# Fitting a minibinder to a HutD family protein

The starting design is a 76-residue minibinder that lays two helices across strands and loops of its target, a HutD family protein from Gluconobacter. All structures here are computed models, and all binding outcomes are predictions rather than measurements.

Target sequence: MSIRHIRLPTVSASPWKNGAGTTRLLTEQPEWRLSVASITQPARFSSFAGLFRQMGLLTGNGVRLFPVSGAPPLLLDQPGSVIRFSGDLPLTGAPLNGPVDVLNLMRPDGSTGPDLTAITPENLPSDALLGFIAVDGHWDVTTKEQHYTLAPGDILLSEIPFKLTVLKAGQIAYAVT

Starting design: MDFESKEEYKEYLKKELKLAFENMFRFFAVNGISPKESEEFKKIGEQFRKAFEKREIDFEEFLKEKEKEFEEAKKQ

The two are predicted to dock like this:
């Protein structure tokens, strides 16, 4: 079994019909999927009935998500934070001060994982990851297979949990656990 | 949905942008918050203005219409 080393710019970007952004699909598994959305202007987002969503900030100054119901908006503007919400929730997204890239993990409602978690020098990964996404700084890491130097936008993914050891920490990453 | 013409696609984009704005504006209306007094709304509003201009929609007229609807709803 192998760990895929993905450089985000090499992943095909699928434009949204409404012209406000693109989606890069990183992996689609039976029980979860991971993608990156690049958002360049305010737009309605699709809802995803039956899915639980987790979103992290990759680049840019953030995004505010307005529920159709008029409920309070969600804010994703802190590097290394994660917001979590029902995929049933229809939303309008508005980037903060320019374009934004966000990480989007979805899994079925009621399932027990995986989850998106923040990784920092003060909170290094535990055992058993499905993914590691470098966001800020360079990360020197090892797996059973090899050593990697990961720049922002470098991603390690596997269908099978793998152990990752951080030799030299960057500033921010996300793990799929 | 496929579009039969560039004009049909342009109308789709205008409709989508208006709906996106209305969803955001609804937050202020439902909560009785004046859009003119919100720094958050002013920042996001500028993004919508630029997007409306690209789609050749009069943003000021549209915003005025939505503000009027907001004020009328407060009387109910």
């Amino acid at each position: 079994m192998s760990i895929r080393h993905i450089r985000l710019p090499t992943v095909s970007a699928s434009p949204w019909k409404n012209g406000a952004g693109t989606t890069r699909l990183l992996t689609e598994q039976p029980e979860w999927r991971l993608s990156v959305a690049s958002i360049t202007q305010p737009a309605r987002f699709s809802s995803f009935a039956g899915l639980f969503r987790q979103m992290g900030l990759l680049t840019g100054n953030g995004v505010r998500l307005f529920p159709v119901s008029g409920a309070p908006p969600l804010l994703l503007d802190q590097p290394g934070s994660v917001i979590r919400f029902s995929g049933d929730l229809p939303l309008t997204g508005a980037p903060l001060n320019g374009p934004v890239d966000v990480l989007n993990l979805m899994r079925p409602d009621g399932s027990t994982g995986p989850d998106l978690t923040a990784i920092t020098p003060e909170n290094l990964p535990s055992d058993a990851l499905l993914g590691f996404i470098a966001v800020d700084g360079h990360w020197d890491v090892t797996t059973k297979e090899q050593h990697y130097t990961l720049a922002p936008g470098d991603i390690l993914l596997s269908e099978i949990p793998f152990k990752l050891t951080v030799l030299k920490a960057g500033q921010i990453a996300y793990a799929v656990t | 949905m496929d579009f039969e013409s560039k004009e049909e696609y342009k109308e789709y984009l205008k409709k989508e942008l208006k709906l996106a704005f209305e969803n955001m504006f609804r937050f202020f209306a439902v909560n009785g918050i004046s859009p003119k007094e919100s720094e958050e709304f002013k920042k996001i509003g500028e993004q919508f203005r630029k997007a409306f201009e690209k789609r050749e929609i009069d943003f000021e007229e549209f915003l005025k219409e939505k503000e009027k609807e907001f004020e009328e709803a407060k009387k109910q």

The binder's first helix runs from the target loop holding K17 and N18, past target R44 and T92, to the stretch from F66 to P73. Its second helix meets target P42, R64, F66 and P95. Each variant is built on, and compared with, the best design so far, called the working design.

## Along the first helix

Problem: What does N to D at position 23 do?

Solution: The variant is predicted to bind better and becomes the working design. Like asparagine, aspartate touches target V68 and hydrogen-bonds to T92, but it also forms a salt bridge with target R44, which binder E16 gives up. Position 23 may be the better place from which to meet that positive charge.

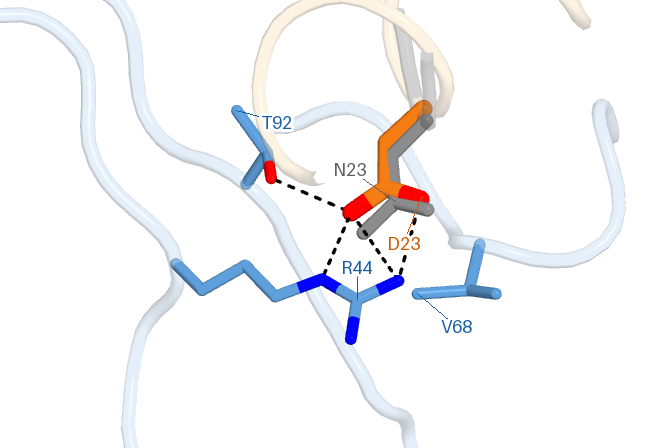
N to D at position 23, with the old side chain gray, the new one orange and target R44, V68 and T92 blue. Each close-up shows one of several predicted models, with close polar atoms joined by dashes; the description keeps to bonds found in a majority of the models.

Problem: How does the design fare with Y to L at position 12 and R to V at position 26?

Solution: The predicted effect is strongly negative. Binder Y12 rests against target K17 and N18, while leucine finds no lasting contact. Valine loses the arginine's hydrogen bond to the target V68 backbone and only grazes G70. Both replacements seem too short, though their effects cannot be separated.

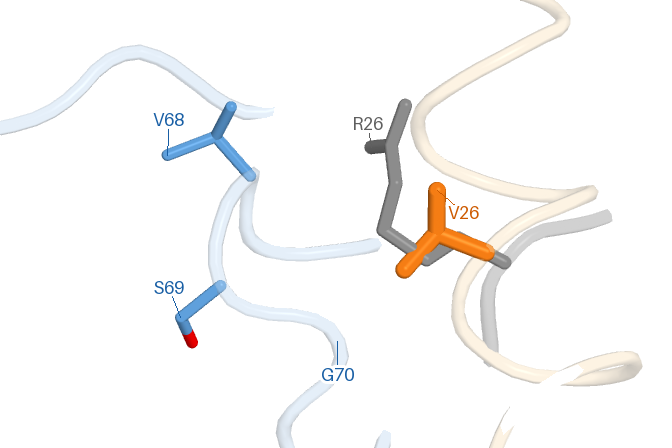
R to V at position 26, beside target V68, S69 and G70.

Problem: What if Y to L at position 12 comes with L to N at position 13?

Solution: This pair is expected to hurt badly. The variant cannot be placed reliably on the target, so its contacts are unknown. Binder Y12 and L13 both cover target N18 in the working design, and losing that cover is a plausible cause.

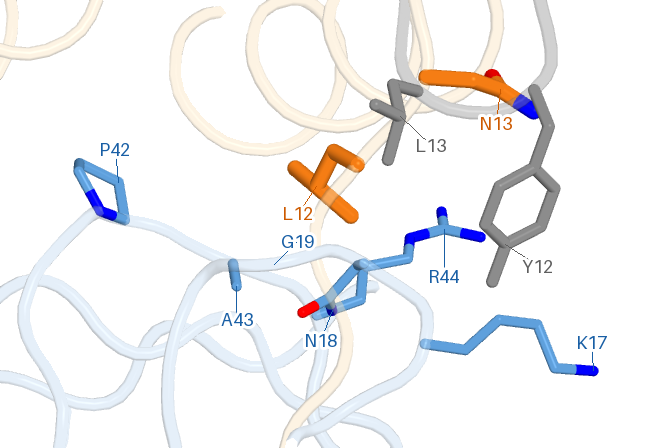
Y to L at position 12 and L to N at position 13, overlaid on the working design's pose near target K17 and N18.

Problem: What follows from D to N at position 23 with R to K at position 55, on the second helix?

Solution: The variant is predicted to bind far worse. Position 23 hands the salt bridge with target R44 back to binder E16, while position 55 only brushes the target with either side chain. Undoing the earlier gain probably matters, but the lysine may contribute.

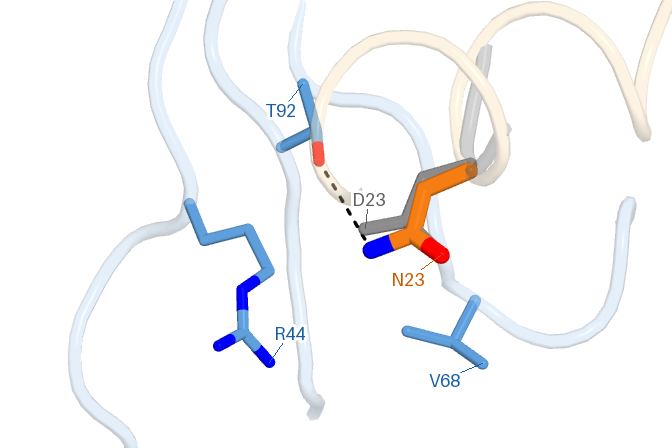
D to N at position 23, with target R44, V68 and T92.

## Around target R64 and F66

Problem: What happens with N to S at position 31 and E to Y at position 40?

Solution: Predicted binding is much worse. Tyrosine lies against target R64 and hydrogen-bonds to it, but cannot supply the glutamate's salt bridge. Serine gives up only a faint contact with target G70, so the lost charge is the likelier explanation.

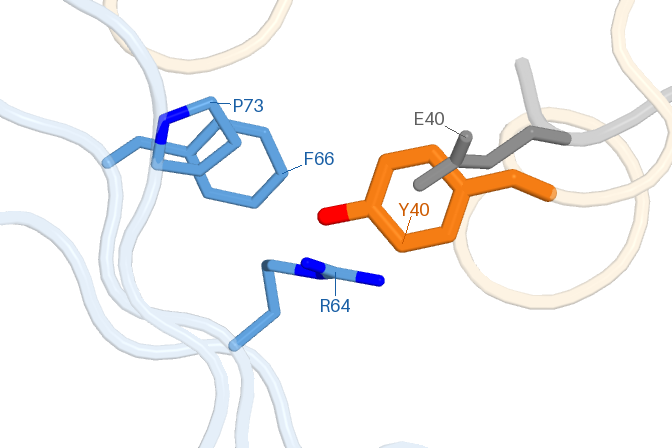
E to Y at position 40, near target R64, F66 and P73.

Problem: How about M to Q at position 1 and E to D at position 40?

Solution: The predicted effect is about neutral, and the working design stays. Glutamine makes less contact with target K17 than methionine does, while aspartate preserves the salt bridge to target R64. This suggests that charge matters more than length at position 40.

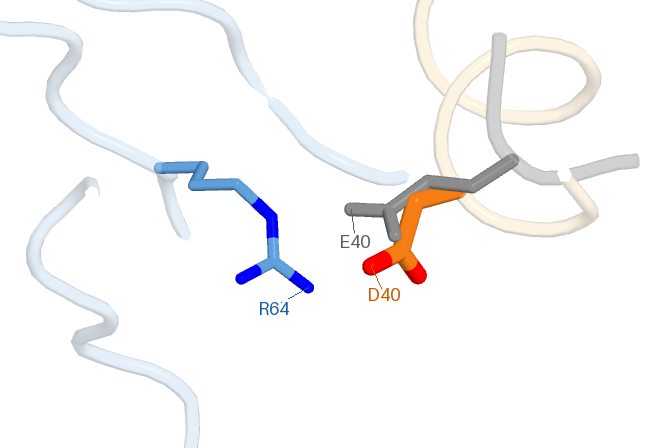
E to D at position 40, with target R64.

Problem: What comes of K to I at position 10 and M to F at position 24?

Solution: The pair is expected to help, and both substitutions join the working design. Position 10 has no lasting target contact before or after. Phenylalanine takes over the methionine's contact with target F66, and binder F41 now meets target R64 and F66. An aromatic cluster may explain the gain, although isoleucine could act within the binder.

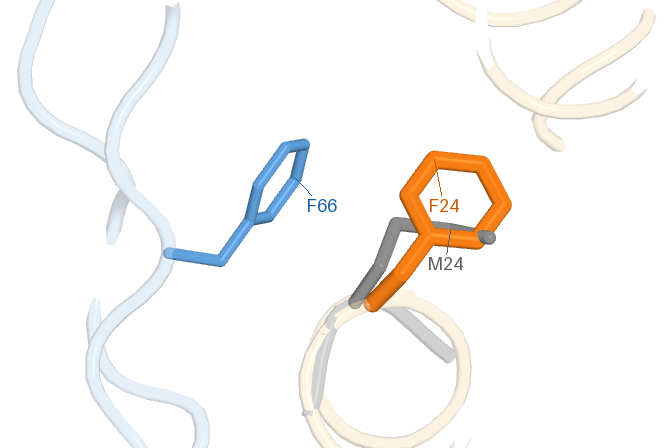
M to F at position 24, against target F66.

## Around target P42, R44 and N18

Problem: What is the effect of D to V at position 23?

Solution: The variant is predicted to bind worse. Valine touches target F66, V68 and T92 but forms neither the salt bridge to R44 nor the side-chain hydrogen bond to T92. Nonpolar contact apparently does not repay those losses.

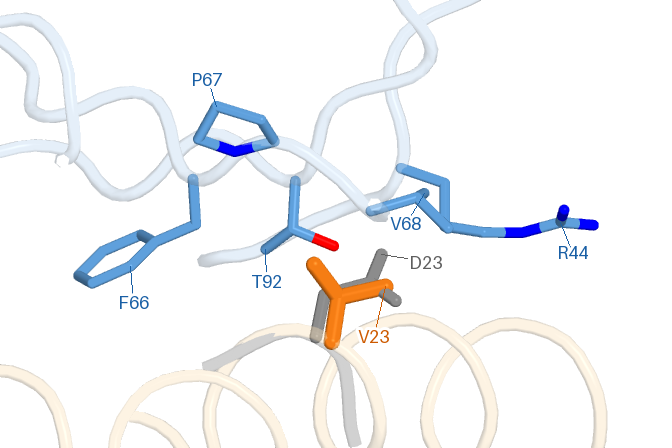
D to V at position 23, among target R44, F66, V68 and T92.

Problem: How does F to Y at position 48 turn out?

Solution: It is expected to hurt greatly. Either ring sits against target P42, and the contact shifts elsewhere do not clearly explain so large a drop. One possibility is that the added hydroxyl is buried without a partner.

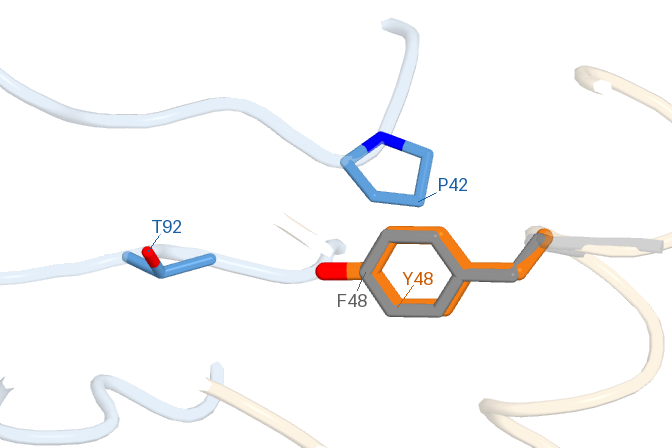
F to Y at position 48, near target P42 and T92.

Problem: What do K to E at position 15 and E to V at position 16 do together?

Solution: Their predicted effect is negative. Position 15 makes no lasting target contact either way, and valine scarcely reaches target N18, where glutamate rests. Binder F41 also loses target R64 and F66. Thinner packing may be responsible, as may valine's poor fit to helices.

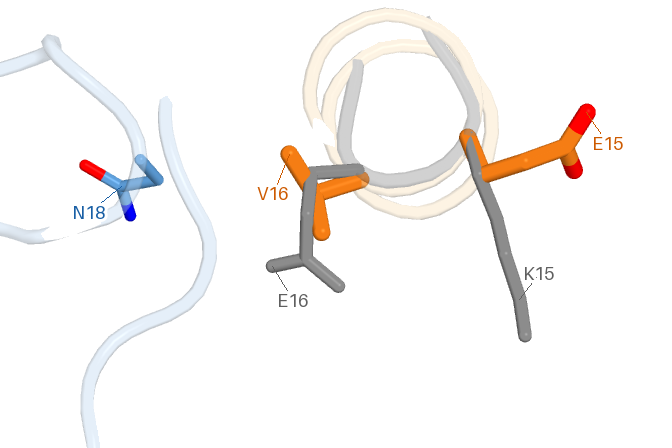
E to V at position 16 and K to E at position 15, with target N18.

Problem: What about D to L at position 23?

Solution: The variant is predicted to bind far worse. Leucine retains contact with target V68 and T92 and extends to P90 and L91, but loses the aspartate's salt bridge and hydrogen bond. As with valine, binder E16 resumes pairing with target R44, which seems an inadequate replacement.

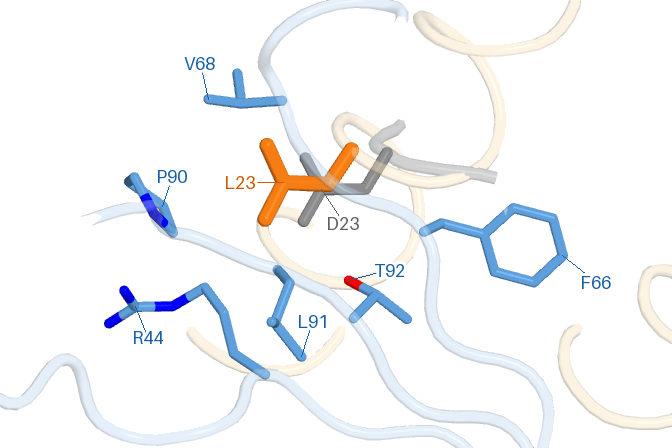
D to L at position 23, among target R44, V68, P90, L91 and T92.

Problem: Where do L to Q at position 19 and Q to F at position 47 lead?

Solution: The predicted effect is large and negative. Glutamine at 19 still lies against target R44. Phenylalanine keeps target P42 and reaches L96, N97 and G98, but cannot hydrogen-bond to the P95 backbone as binder Q47 does. That bond, or the nonpolar surface of binder L19, may be worth more than the added contact.

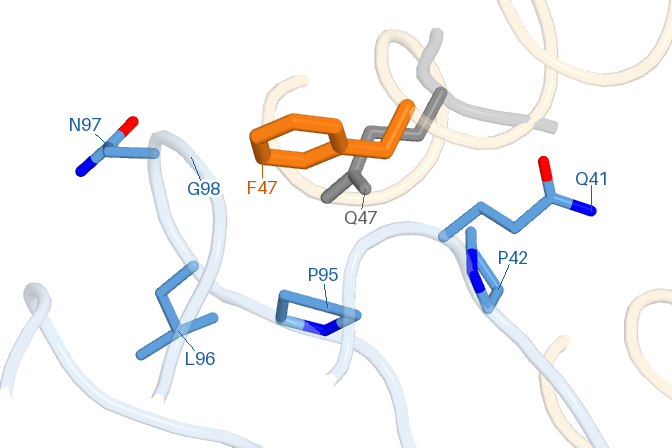
Q to F at position 47, beside target P42 and P95 to G98.

Problem: What results from L to H at position 13 and E to I at position 16?

Solution: The pair is expected to hurt. Both positions still touch target N18, and histidine adds hydrogen bonds to the backbone of K17 and N18. However, binder Y9 loses its own bond to target K17, so the new bonds may come at the expense of a better one.

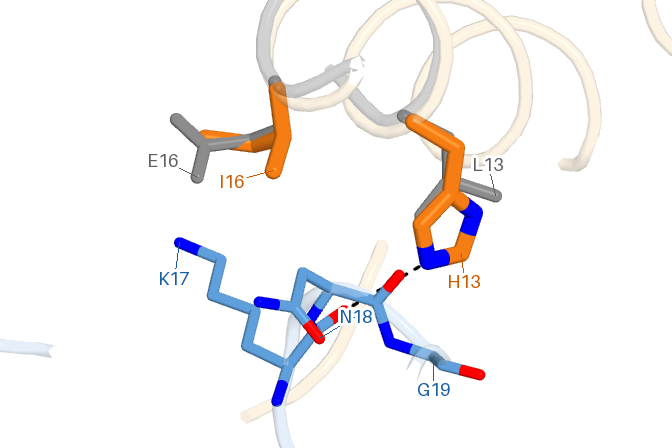
L to H at position 13 and E to I at position 16, by target K17, N18 and G19.

Problem: How do Y to F at position 9 and L to E at position 19 fare?

Solution: This variant is predicted to bind much worse. Glutamate keeps the leucine's contact with target R44 and adds a salt bridge, but phenylalanine lacks the hydroxyl that bonds to the target K17 backbone. The missing bond may be costly, or the new acid may compete with binder D23.

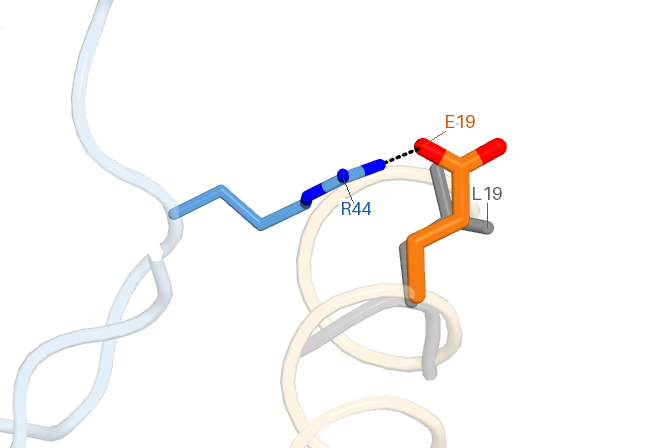
L to E at position 19, with target R44.

## The rim and center of the interface

Problem: What happens with V to I at position 30 and A to L at position 51?

Solution: The predicted effect is positive, and both substitutions are carried forward. Neither original residue has a lasting target contact. Leucine now settles against target Q41 and P42, while isoleucine skims S69 and G70. The larger side chains probably extend the interface, though neither is tested alone.

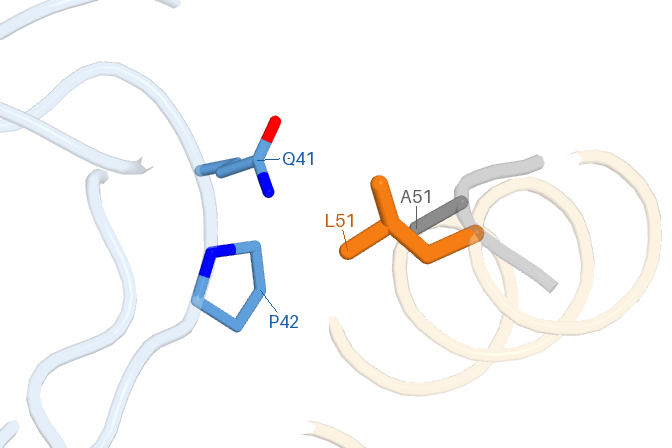
A to L at position 51, beside target Q41 and P42.

Problem: What if Y to F at position 9 accompanies E to L at position 40?

Solution: Together they are expected to hurt severely. No dependable arrangement of the complex emerges. By their chemistry, the new side chains can supply neither the hydrogen bond to target K17 nor the salt bridge to target R64, losses that also accompany earlier setbacks.

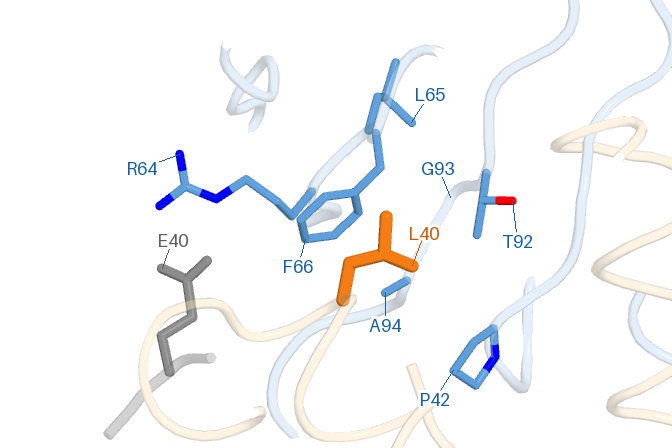
E to L at position 40, overlaid on the working design's pose near target R64 and F66.

Problem: What follows from A to Y at position 20 and D to F at position 23?

Solution: Predicted binding is far worse, and the binder's placement is uncertain. In the working design, binder A20 sits close against target A43 and T92. Large rings may crowd this spot, besides removing the aspartate's polar bonds to target R44 and T92.

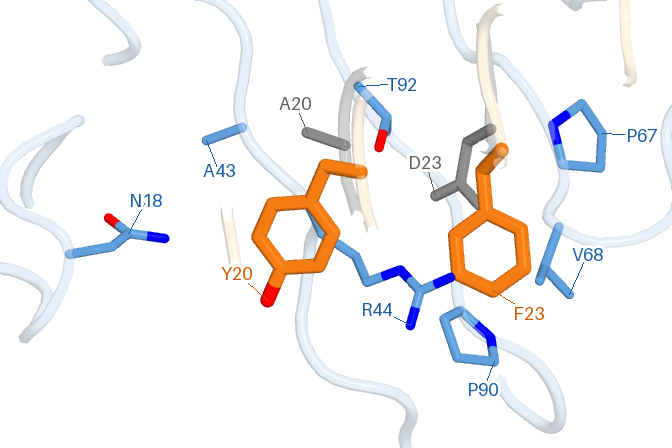
A to Y at position 20 and D to F at position 23, overlaid on the working design's pose near target A43, R44 and T92.

Problem: What does R to L at position 26 do?

Solution: Predicted binding is essentially unchanged, so arginine stays. Leucine keeps contact with target G70 and loses the packing and backbone hydrogen bond at V68, but it also removes a positive charge near target R44. These effects may cancel.

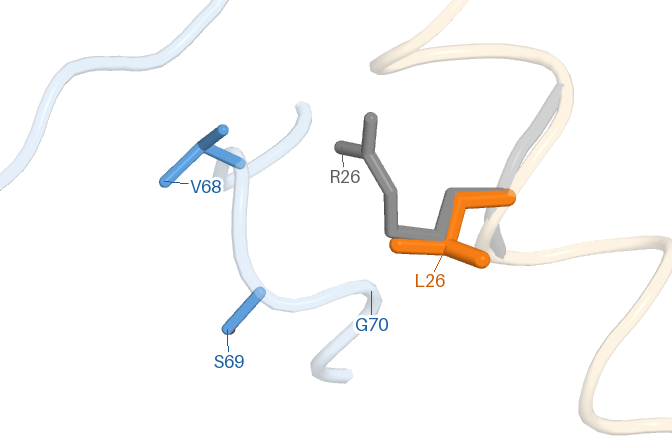
R to L at position 26, beside target V68, S69 and G70.

## The whole interface

The best design overall carries K to I at position 10, N to D at 23, M to F at 24, V to I at 30 and A to L at 51. It is predicted to bind far better than the start, with a confidently modeled interface.

Final design: MDFESKEEYIEYLKKELKLAFEDFFRFFAINGISPKESEEFKKIGEQFRKLFEKREIDFEEFLKEKEKEFEEAKKQ

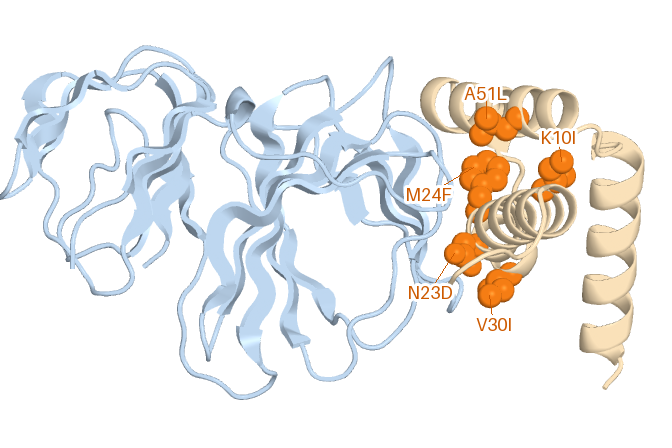
The final complex, with the target pale blue, the binder pale orange and side chains that differ from the start as orange spheres.

The predictions most clearly favor aspartate at binder position 23, where it engages target R44 and T92. Paired substitutions point more tentatively to other polar anchors: an acid at 40 for target R64, tyrosine at 9 for the target K17 backbone, and glutamine at 47 for the target P95 backbone.

Around these, the favored design places phenylalanine at 24 against target F66, and phenylalanine at 48 and leucine at 51 against target P42. It keeps binder Y12, L13 and E16 by the target N18 loop, leucine at 19 along target R44, and a small alanine at 20. Position 26 accepts arginine or leucine.

The predictions argue against hydrophobic residues at 23, tyrosine at 48 and, less certainly, uncharged residues at 40 or bulk at 20. They favor adding nonpolar contact where it leaves the polar anchors intact.